Antibody mutations against a bacterial GIY-YIG nuclease family protein

A phenylalanine on a helix near the end of the chain is the landmark of this site, where it lies beside a leucine-rich helix. The target is a bacterial GIY-YIG nuclease family protein, possibly a single domain of it, and the binder is an antibody Fv.

Target sequence: MVVNFGGYRFSEPVKLVKWKPPPSSGVYALLVADSLGASYQVIYFGEAENLAGLSVDEHHPAYPCWLLLAGCKDNLYISAYLTYNWTRARRKALAKKLAARYRPFCNYETR

Starting antibody: VH: QVQLVQSGAEVKKPGASVKVSCKASGYTLTDGTIHWVRQAPGQGLEWMGYILPDIGYTKYNEKFRGKATMTSDTSASTAYMELSSLRSDDTAVYYCARLFSIASGLDYWGQGTTVTVSS VL: DIVMTQSPSTLSASVGDRVTITCKASQDVRYYLAWYQQKPGKAPKLLISDASKLQSGVPSRFSGSGSGTEFTLTISSLQPDDFATYFCQQLNPNSSTFGQGTKLEIK

Modelled complex:
């Protein structure tokens, strides 16, 4: 059950609280399941040079927004696209492109 | 089963402060957020802000920054809102309401607390 | 901040009428819009969340539609119990705004 964002195959979503990040660069997506549990809504795109060093808890500046959408941390999911051997510029460009295309709530204010 | 019960009505003089409590039952307070909404006599609803009890995060309507202070006590399943430096135009009914998530809306409301500030 | 403008401010209708209340947002609020009913002396009651999701226990004559900047609340066949004031609300992580309200009076 991988998810496709912009033609890129992201990993099967897992609960954030159970996520075991690989020591790789990547673009990651924060997700919530829809009200019926049939699909995922992307709420945030980010990137990291090392996913294993990434804070995805209260130390992340977007965490309050993630909880507002999910209700509780046990409803948060994460998926990643590994960018081994990508330049930093290429990785950041992908994250920006996906954020612009999908306009996740927690990357953008809805004003 | 979800219920929010607020503290009773208050009559205050200008310059005083008031602390309104909102006791939650029927769900875990750390799930979702508690919002505070004000309604002046004969007026509409005005959003004041929220607290996310899980991590103690607060967000205020800028109009109430420095006027309102929102806190929670997870062990008592209670949220609080304190208003400082009360003025007569702070006279209103103050509601607490639960938001489980943004998609759920404010599904459970307290009964409201009337705060009267008389000069 | 996002301004929510309701129309009309007051609406008079007869039992059995179809009633439509509109809410316009100053910016795109996606589907994150709720509708509330409030009767005098009572707390507001959630009717619709997520623009169109009917809250449990709310009569099916209530429905919501719209997305982005324009939303409607419809009562398909007005009942005496529907006399109240109705509010829309947008929510986002940084702020929330209520519309100014629509008072529904039954003729």

All structures and effects here are computed predictions, and no laboratory assay stands behind them. Numbering is sequential along each chain rather than following an antibody scheme. Each step is made from, and compared with, the working design, meaning the best variant so far.

What happens with T to S at heavy-chain position 33, a CDR-H1 residue that grazes target L68? The predicted effect is positive, and the serine is carried forward. It meets L68 just as lightly, while heavy-chain I55 gains contact with target L67. Losing a methyl group may let the neighbouring loop settle closer.

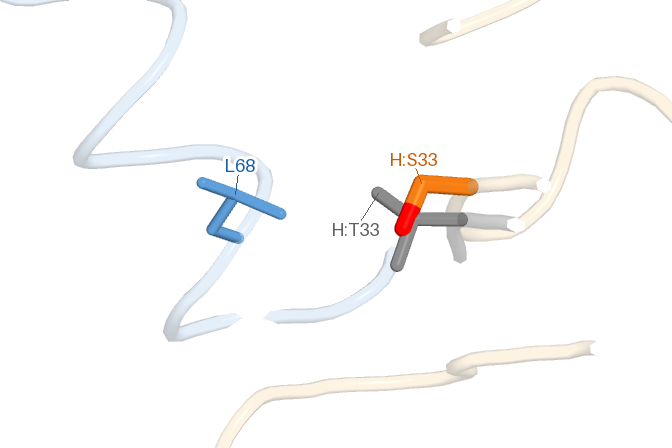
T to S at heavy-chain position 33 beside target L68, with the old side chain gray, the new one orange and the target blue. These views use one predicted model apiece and draw its polar contacts as dashes; a bond that most other predictions lack is treated as absent in the text.

Does I to L at heavy-chain position 55 matter, where the CDR-H2 isoleucine rests against target E58, Y63 and L67? Predicted affinity is lower, so isoleucine stays. Leucine keeps Y63 and L67 but trades E58 for target P64. Both side chains are hydrophobic and equal in size, which suggests that the position of the branch matters.

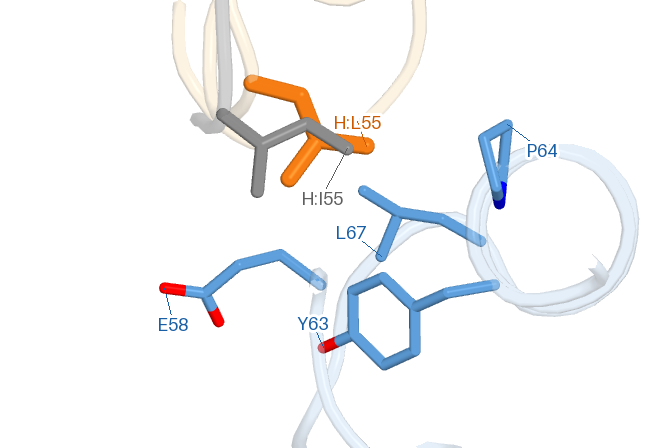
I to L at heavy-chain position 55, with target E58, Y63, P64 and L67.

How about D to E at heavy-chain position 54, whose aspartate only brushes target L67 and K73? The predicted effect is neutral, and the working design stands. The longer glutamate forms a salt bridge with K73, and light-chain R30 gains one with target E109. Such pairs may earn little more than it costs to strip water from their charges.

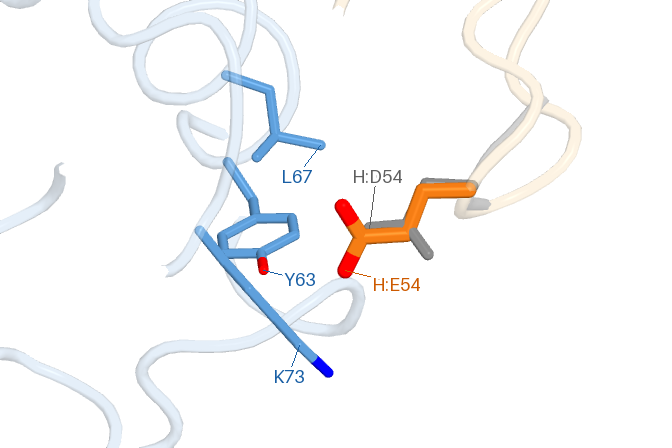
D to E at heavy-chain position 54, with target Y63, L67 and K73.

And what of D to A at heavy-chain position 54, removing the charge near target K73? Predicted affinity is about the same, and aspartate remains. Alanine makes only a glancing contact with target L67, so this side chain appears to contribute little.

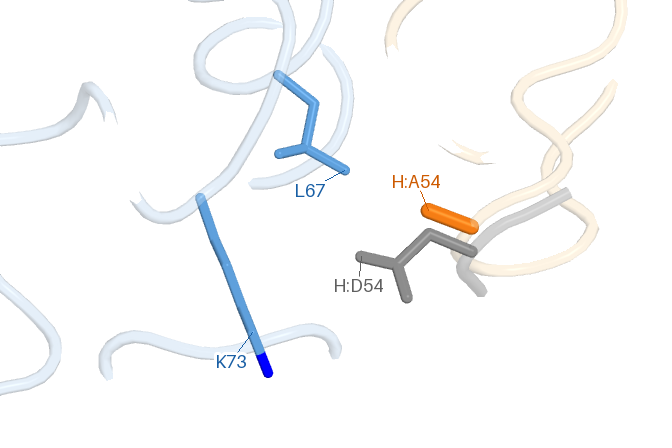
D to A at heavy-chain position 54, with target L67 and K73.

What comes of pairing I to V at heavy-chain position 102 with R to W at light-chain position 30? The CDR-H3 isoleucine lies against target L68, L69 and F105, with a main-chain hydrogen bond to L68. The CDR-L1 arginine bonds to the backbone of target R103 and leans on F105. The predicted effect is strongly negative, and neither mutation is kept. Valine retains only L69 and loses the hydrogen bond. Tryptophan preserves the R103 bond and F105 contact and adds target Y108, while light-chain D28 gains a salt bridge with R103. The losses point toward the valine, though this step does not separate the two.

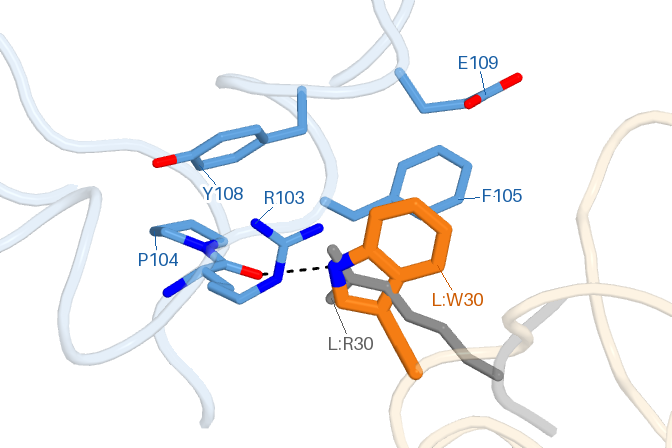
R to W at light-chain position 30, with target R103, F105, Y108 and E109.

How does L to M at heavy-chain position 52 fare, where leucine sits on target P64 and L67? Predicted affinity hardly moves, so leucine stays. Methionine also reaches target L68, but heavy-chain Y50 loses that residue and light-chain Y32 loses its hydrogen bond to target Q41. The gain and losses plausibly cancel.

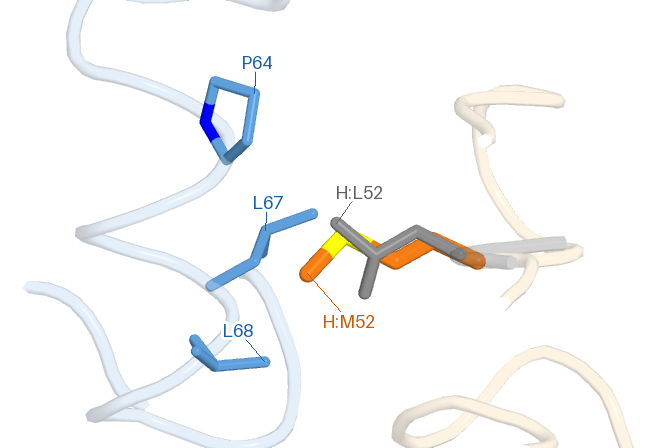
L to M at heavy-chain position 52, with target P64, L67 and L68.

What does R to G at light-chain position 30 do, given that the arginine touches target F105 and bonds to the R103 backbone, yet sits near R103's like charge? The predicted effect is negative, and arginine is retained. Glycine has no lasting contact, heavy-chain F100 parts from target G71, and light-chain P93 parts from target C65. The arginine's contacts seem to outweigh any repulsion.

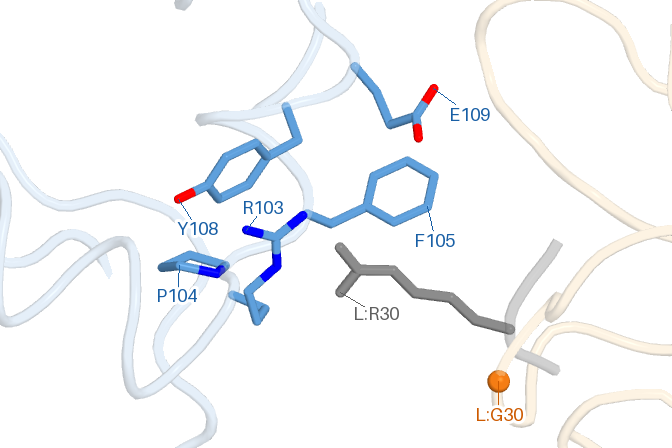
R to G at light-chain position 30, with target R103, F105, Y108 and E109.

What if the mutation is R to Y at light-chain position 30, in that same spot by target R103 and F105? Predicted affinity is lower, leaving the working design unchanged. Tyrosine lies against F105 but makes no bond to the R103 backbone, so packing alone probably cannot replace arginine's long polar reach.

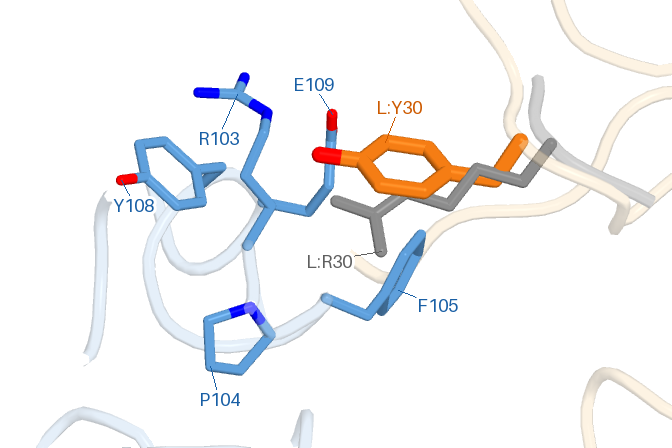
R to Y at light-chain position 30, with target R103, F105, Y108 and E109.

What follows from P to Y at light-chain position 93, where the CDR-L3 proline meets target C65, L68, F105 and E109? Predicted affinity is higher, and tyrosine joins the working design. It covers target P64, C65, L68, F105 and T110. Light-chain N92 also gains a hydrogen bond to E109, and heavy-chain I55 reaches P64. The large ring likely fills the mostly hydrophobic space between the helices more completely.

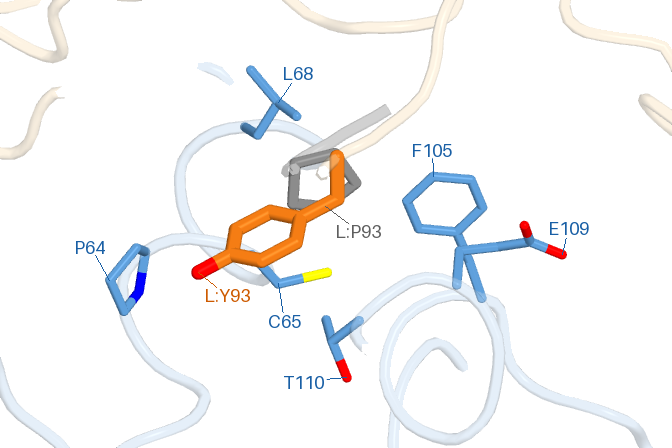
P to Y at light-chain position 93, with target P64, C65, L68, F105, E109 and T110.

How does the design respond to G to D at heavy-chain position 56, a glycine with no regular target contact? The predicted effect is negligible, and the mutation is not adopted at this step. Aspartate also stays clear of the target, presumably facing solvent.

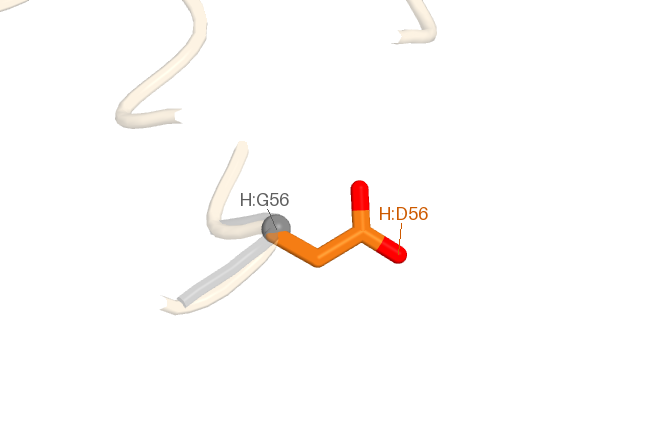
G to D at heavy-chain position 56, with no target residue near enough to draw.

What about Y to G at light-chain position 93, whose ring spans target P64, C65, L68, F105 and T110? The predicted effect is negative, so tyrosine stays. Glycine merely skims target L68, F105 and E109, and light-chain N92 loses its bond to E109. This fits the idea that bulk is useful here.

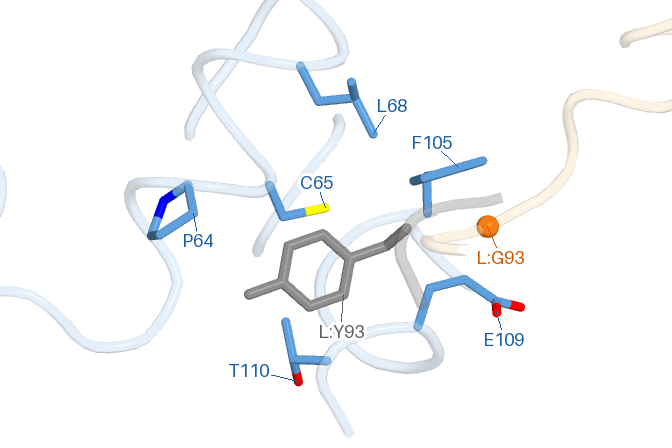
Y to G at light-chain position 93, with target P64, C65, L68, F105, E109 and T110.

Does T to H at heavy-chain position 30 matter, where threonine just reaches target G71? Predicted affinity is essentially level, and threonine remains. Histidine finds no stable partner, although heavy-chain D54 settles against target L67. The position seems peripheral.

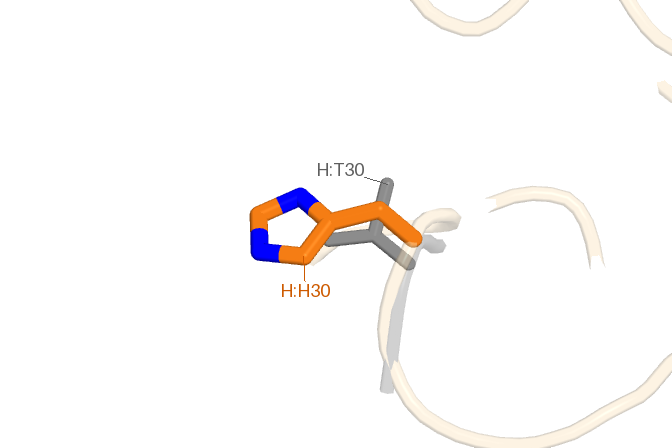
T to H at heavy-chain position 30, with no target residue near enough to draw.

What happens when G to D at heavy-chain position 56 comes with Y to S at light-chain position 31, neither old residue having a consistent target contact? The predicted effect is positive, and both are carried forward. Neither new residue engages the target, but light-chain N92 gains contact with target F105. Since the aspartate alone is neutral, the serine probably matters, by itself or in combination. Direct contacts do not explain why.

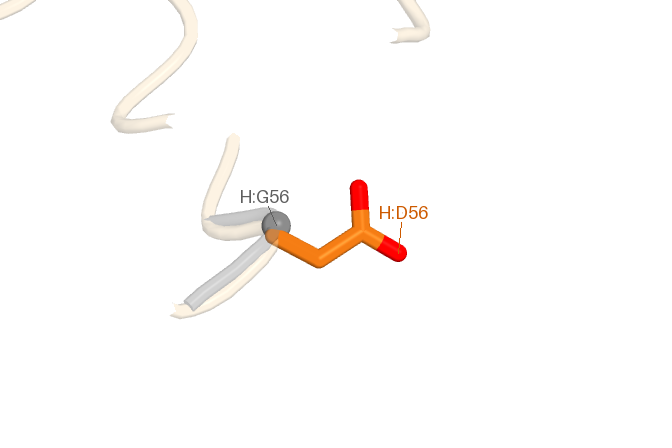
G to D at heavy-chain position 56, with no target residue close enough to show.

How does N to E at light-chain position 94 fare, where asparagine hydrogen-bonds to the backbone of target E109 and R111? Predicted affinity is lower, and asparagine is kept. Glutamate only grazes target E109 and T110, and light-chain N92 slips off target F105. Unlike an amide, a carboxylate cannot donate hydrogen bonds, and its charge may also repel E109.

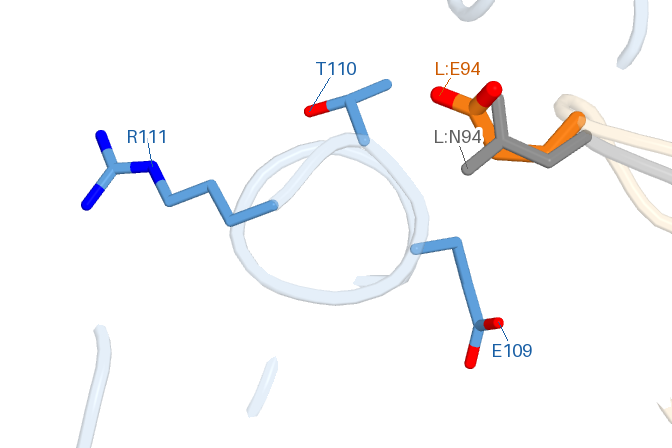
N to E at light-chain position 94, with target E109, T110 and R111.

What results from I to L at heavy-chain position 102 together with Y to P at light-chain position 93? The isoleucine holds target L68, L69 and F105, and the tyrosine covers target P64, C65, L68, F105, E109 and T110. The pair has a negative predicted effect and is set aside. Leucine preserves the isoleucine's contacts, including the main-chain bond, whereas proline keeps only C65, L68 and F105. Among other shifts, light-chain R30 loses its salt bridge to E109. Proline is the likelier cause, given its earlier comparison with tyrosine, but leucine is not tested alone.

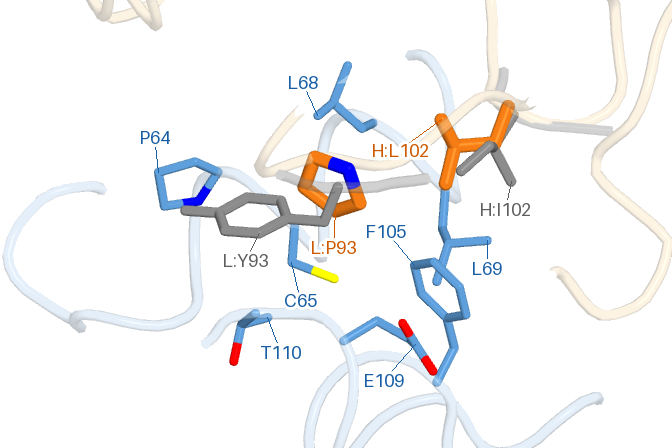
Y to P at light-chain position 93 and I to L at heavy-chain position 102, with target P64, C65, L68, L69 and F105.

What does G to Y at heavy-chain position 32 do, where the glycine's backbone hydrogen-bonds to that of target G71? Predicted affinity is much lower, so glycine stays. Tyrosine rests on G71, but the bond is gone. A side chain here probably keeps the two backbones apart.

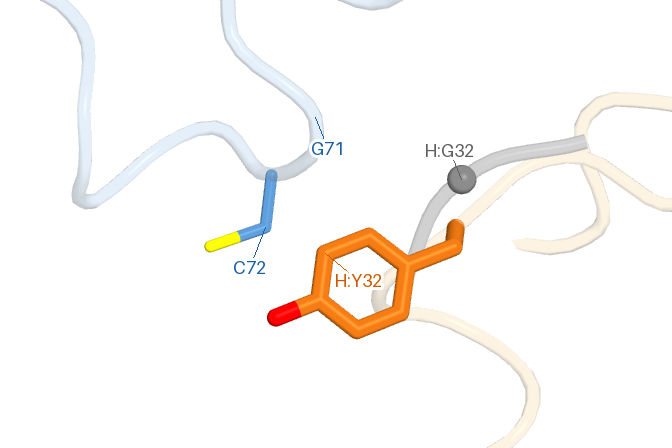
G to Y at heavy-chain position 32, with target G71 and C72.

How about G to N at heavy-chain position 32 plus S to W at heavy-chain position 101? The glycine bonds to target G71, and the serine lightly touches target L68 through G71. The predicted effect is strongly negative, and both mutations are dropped. Asparagine loses the backbone bond and only brushes G71, while tryptophan lies on target L69. Heavy-chain F100 leaves G71, and light-chain N92 and N94 lose bonds to target E109 and R111, respectively. Added bulk may shift the whole antibody, though the blame cannot be divided.

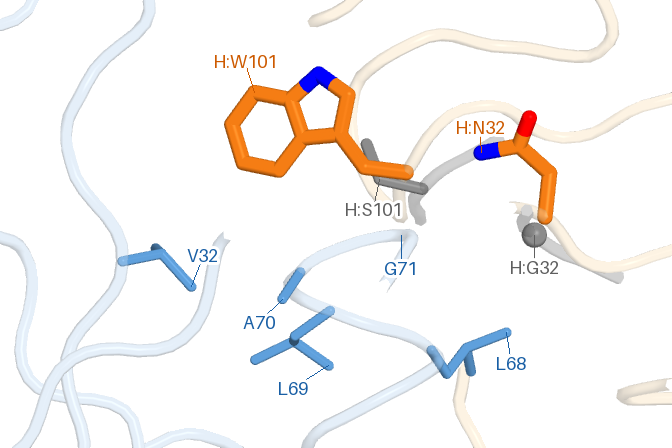
S to W at heavy-chain position 101 and G to N at heavy-chain position 32, with target V32, L68, L69, A70 and G71.

What comes of I to G at heavy-chain position 55, where isoleucine now touches target E58, Y63, P64 and L67? Predicted affinity is lower, and isoleucine remains. Glycine holds none of these contacts, and heavy-chain Y50 loses target L68. Taken with the leucine result, this suggests that the patch needs both hydrophobic bulk and a particular shape.

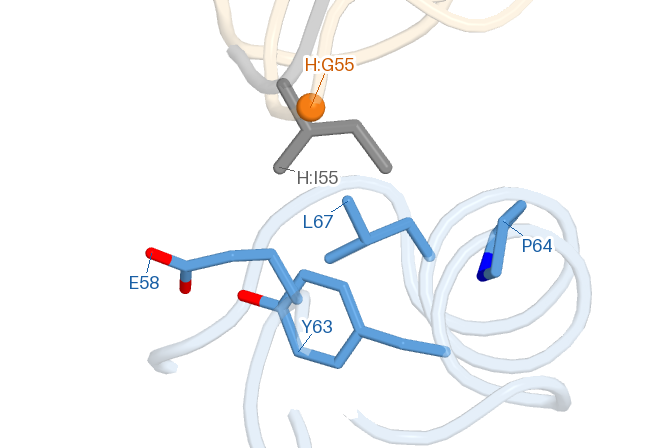
I to G at heavy-chain position 55, with target E58, Y63, P64 and L67.

Which design is best overall? It carries T to S at position 33 and G to D at position 56 in the heavy chain, with Y to S at position 31 and P to Y at position 93 in the light chain. Its predicted affinity is far higher than the start's, and its interface is modelled with confidence.

Best design: VH: QVQLVQSGAEVKKPGASVKVSCKASGYTLTDGSIHWVRQAPGQGLEWMGYILPDIDYTKYNEKFRGKATMTSDTSASTAYMELSSLRSDDTAVYYCARLFSIASGLDYWGQGTTVTVSS VL: DIVMTQSPSTLSASVGDRVTITCKASQDVRSYLAWYQQKPGKAPKLLISDASKLQSGVPSRFSGSGSGTEFTLTISSLQPDDFATYFCQQLNYNSSTFGQGTKLEIK

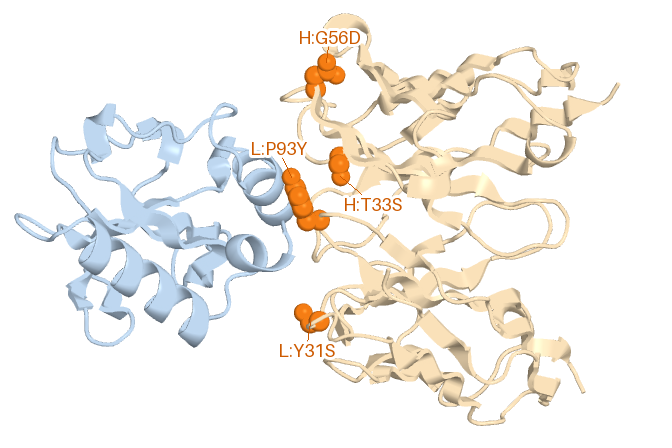
The whole final complex, with the target pale blue, the binder pale orange and the side chains that differ from the start as orange spheres.

So what does this target want from a binder? The predictions favor hydrophobic cover over target P64, L67, L68 and F105, supplied by isoleucines at heavy-chain positions 55 and 102 and a large aromatic ring at light-chain position 93. Around that core they favor hydrogen bonds to the target's backbone, from the main chain of heavy-chain G32 and I102 and from light-chain R30 and N94. Small serines at heavy-chain position 33 and light-chain position 31 also suit the models, the latter tested only alongside heavy-chain D56.

Heavy-chain positions 30, 52, 54 and 56 tolerate the single mutations tried, and an added salt bridge to target K73 brings no predicted gain. The predictions argue against adding bulk at heavy-chain position 32, shrinking or reshaping the core side chains, replacing light-chain R30 with glycine or tyrosine, and placing an acid at light-chain position 94.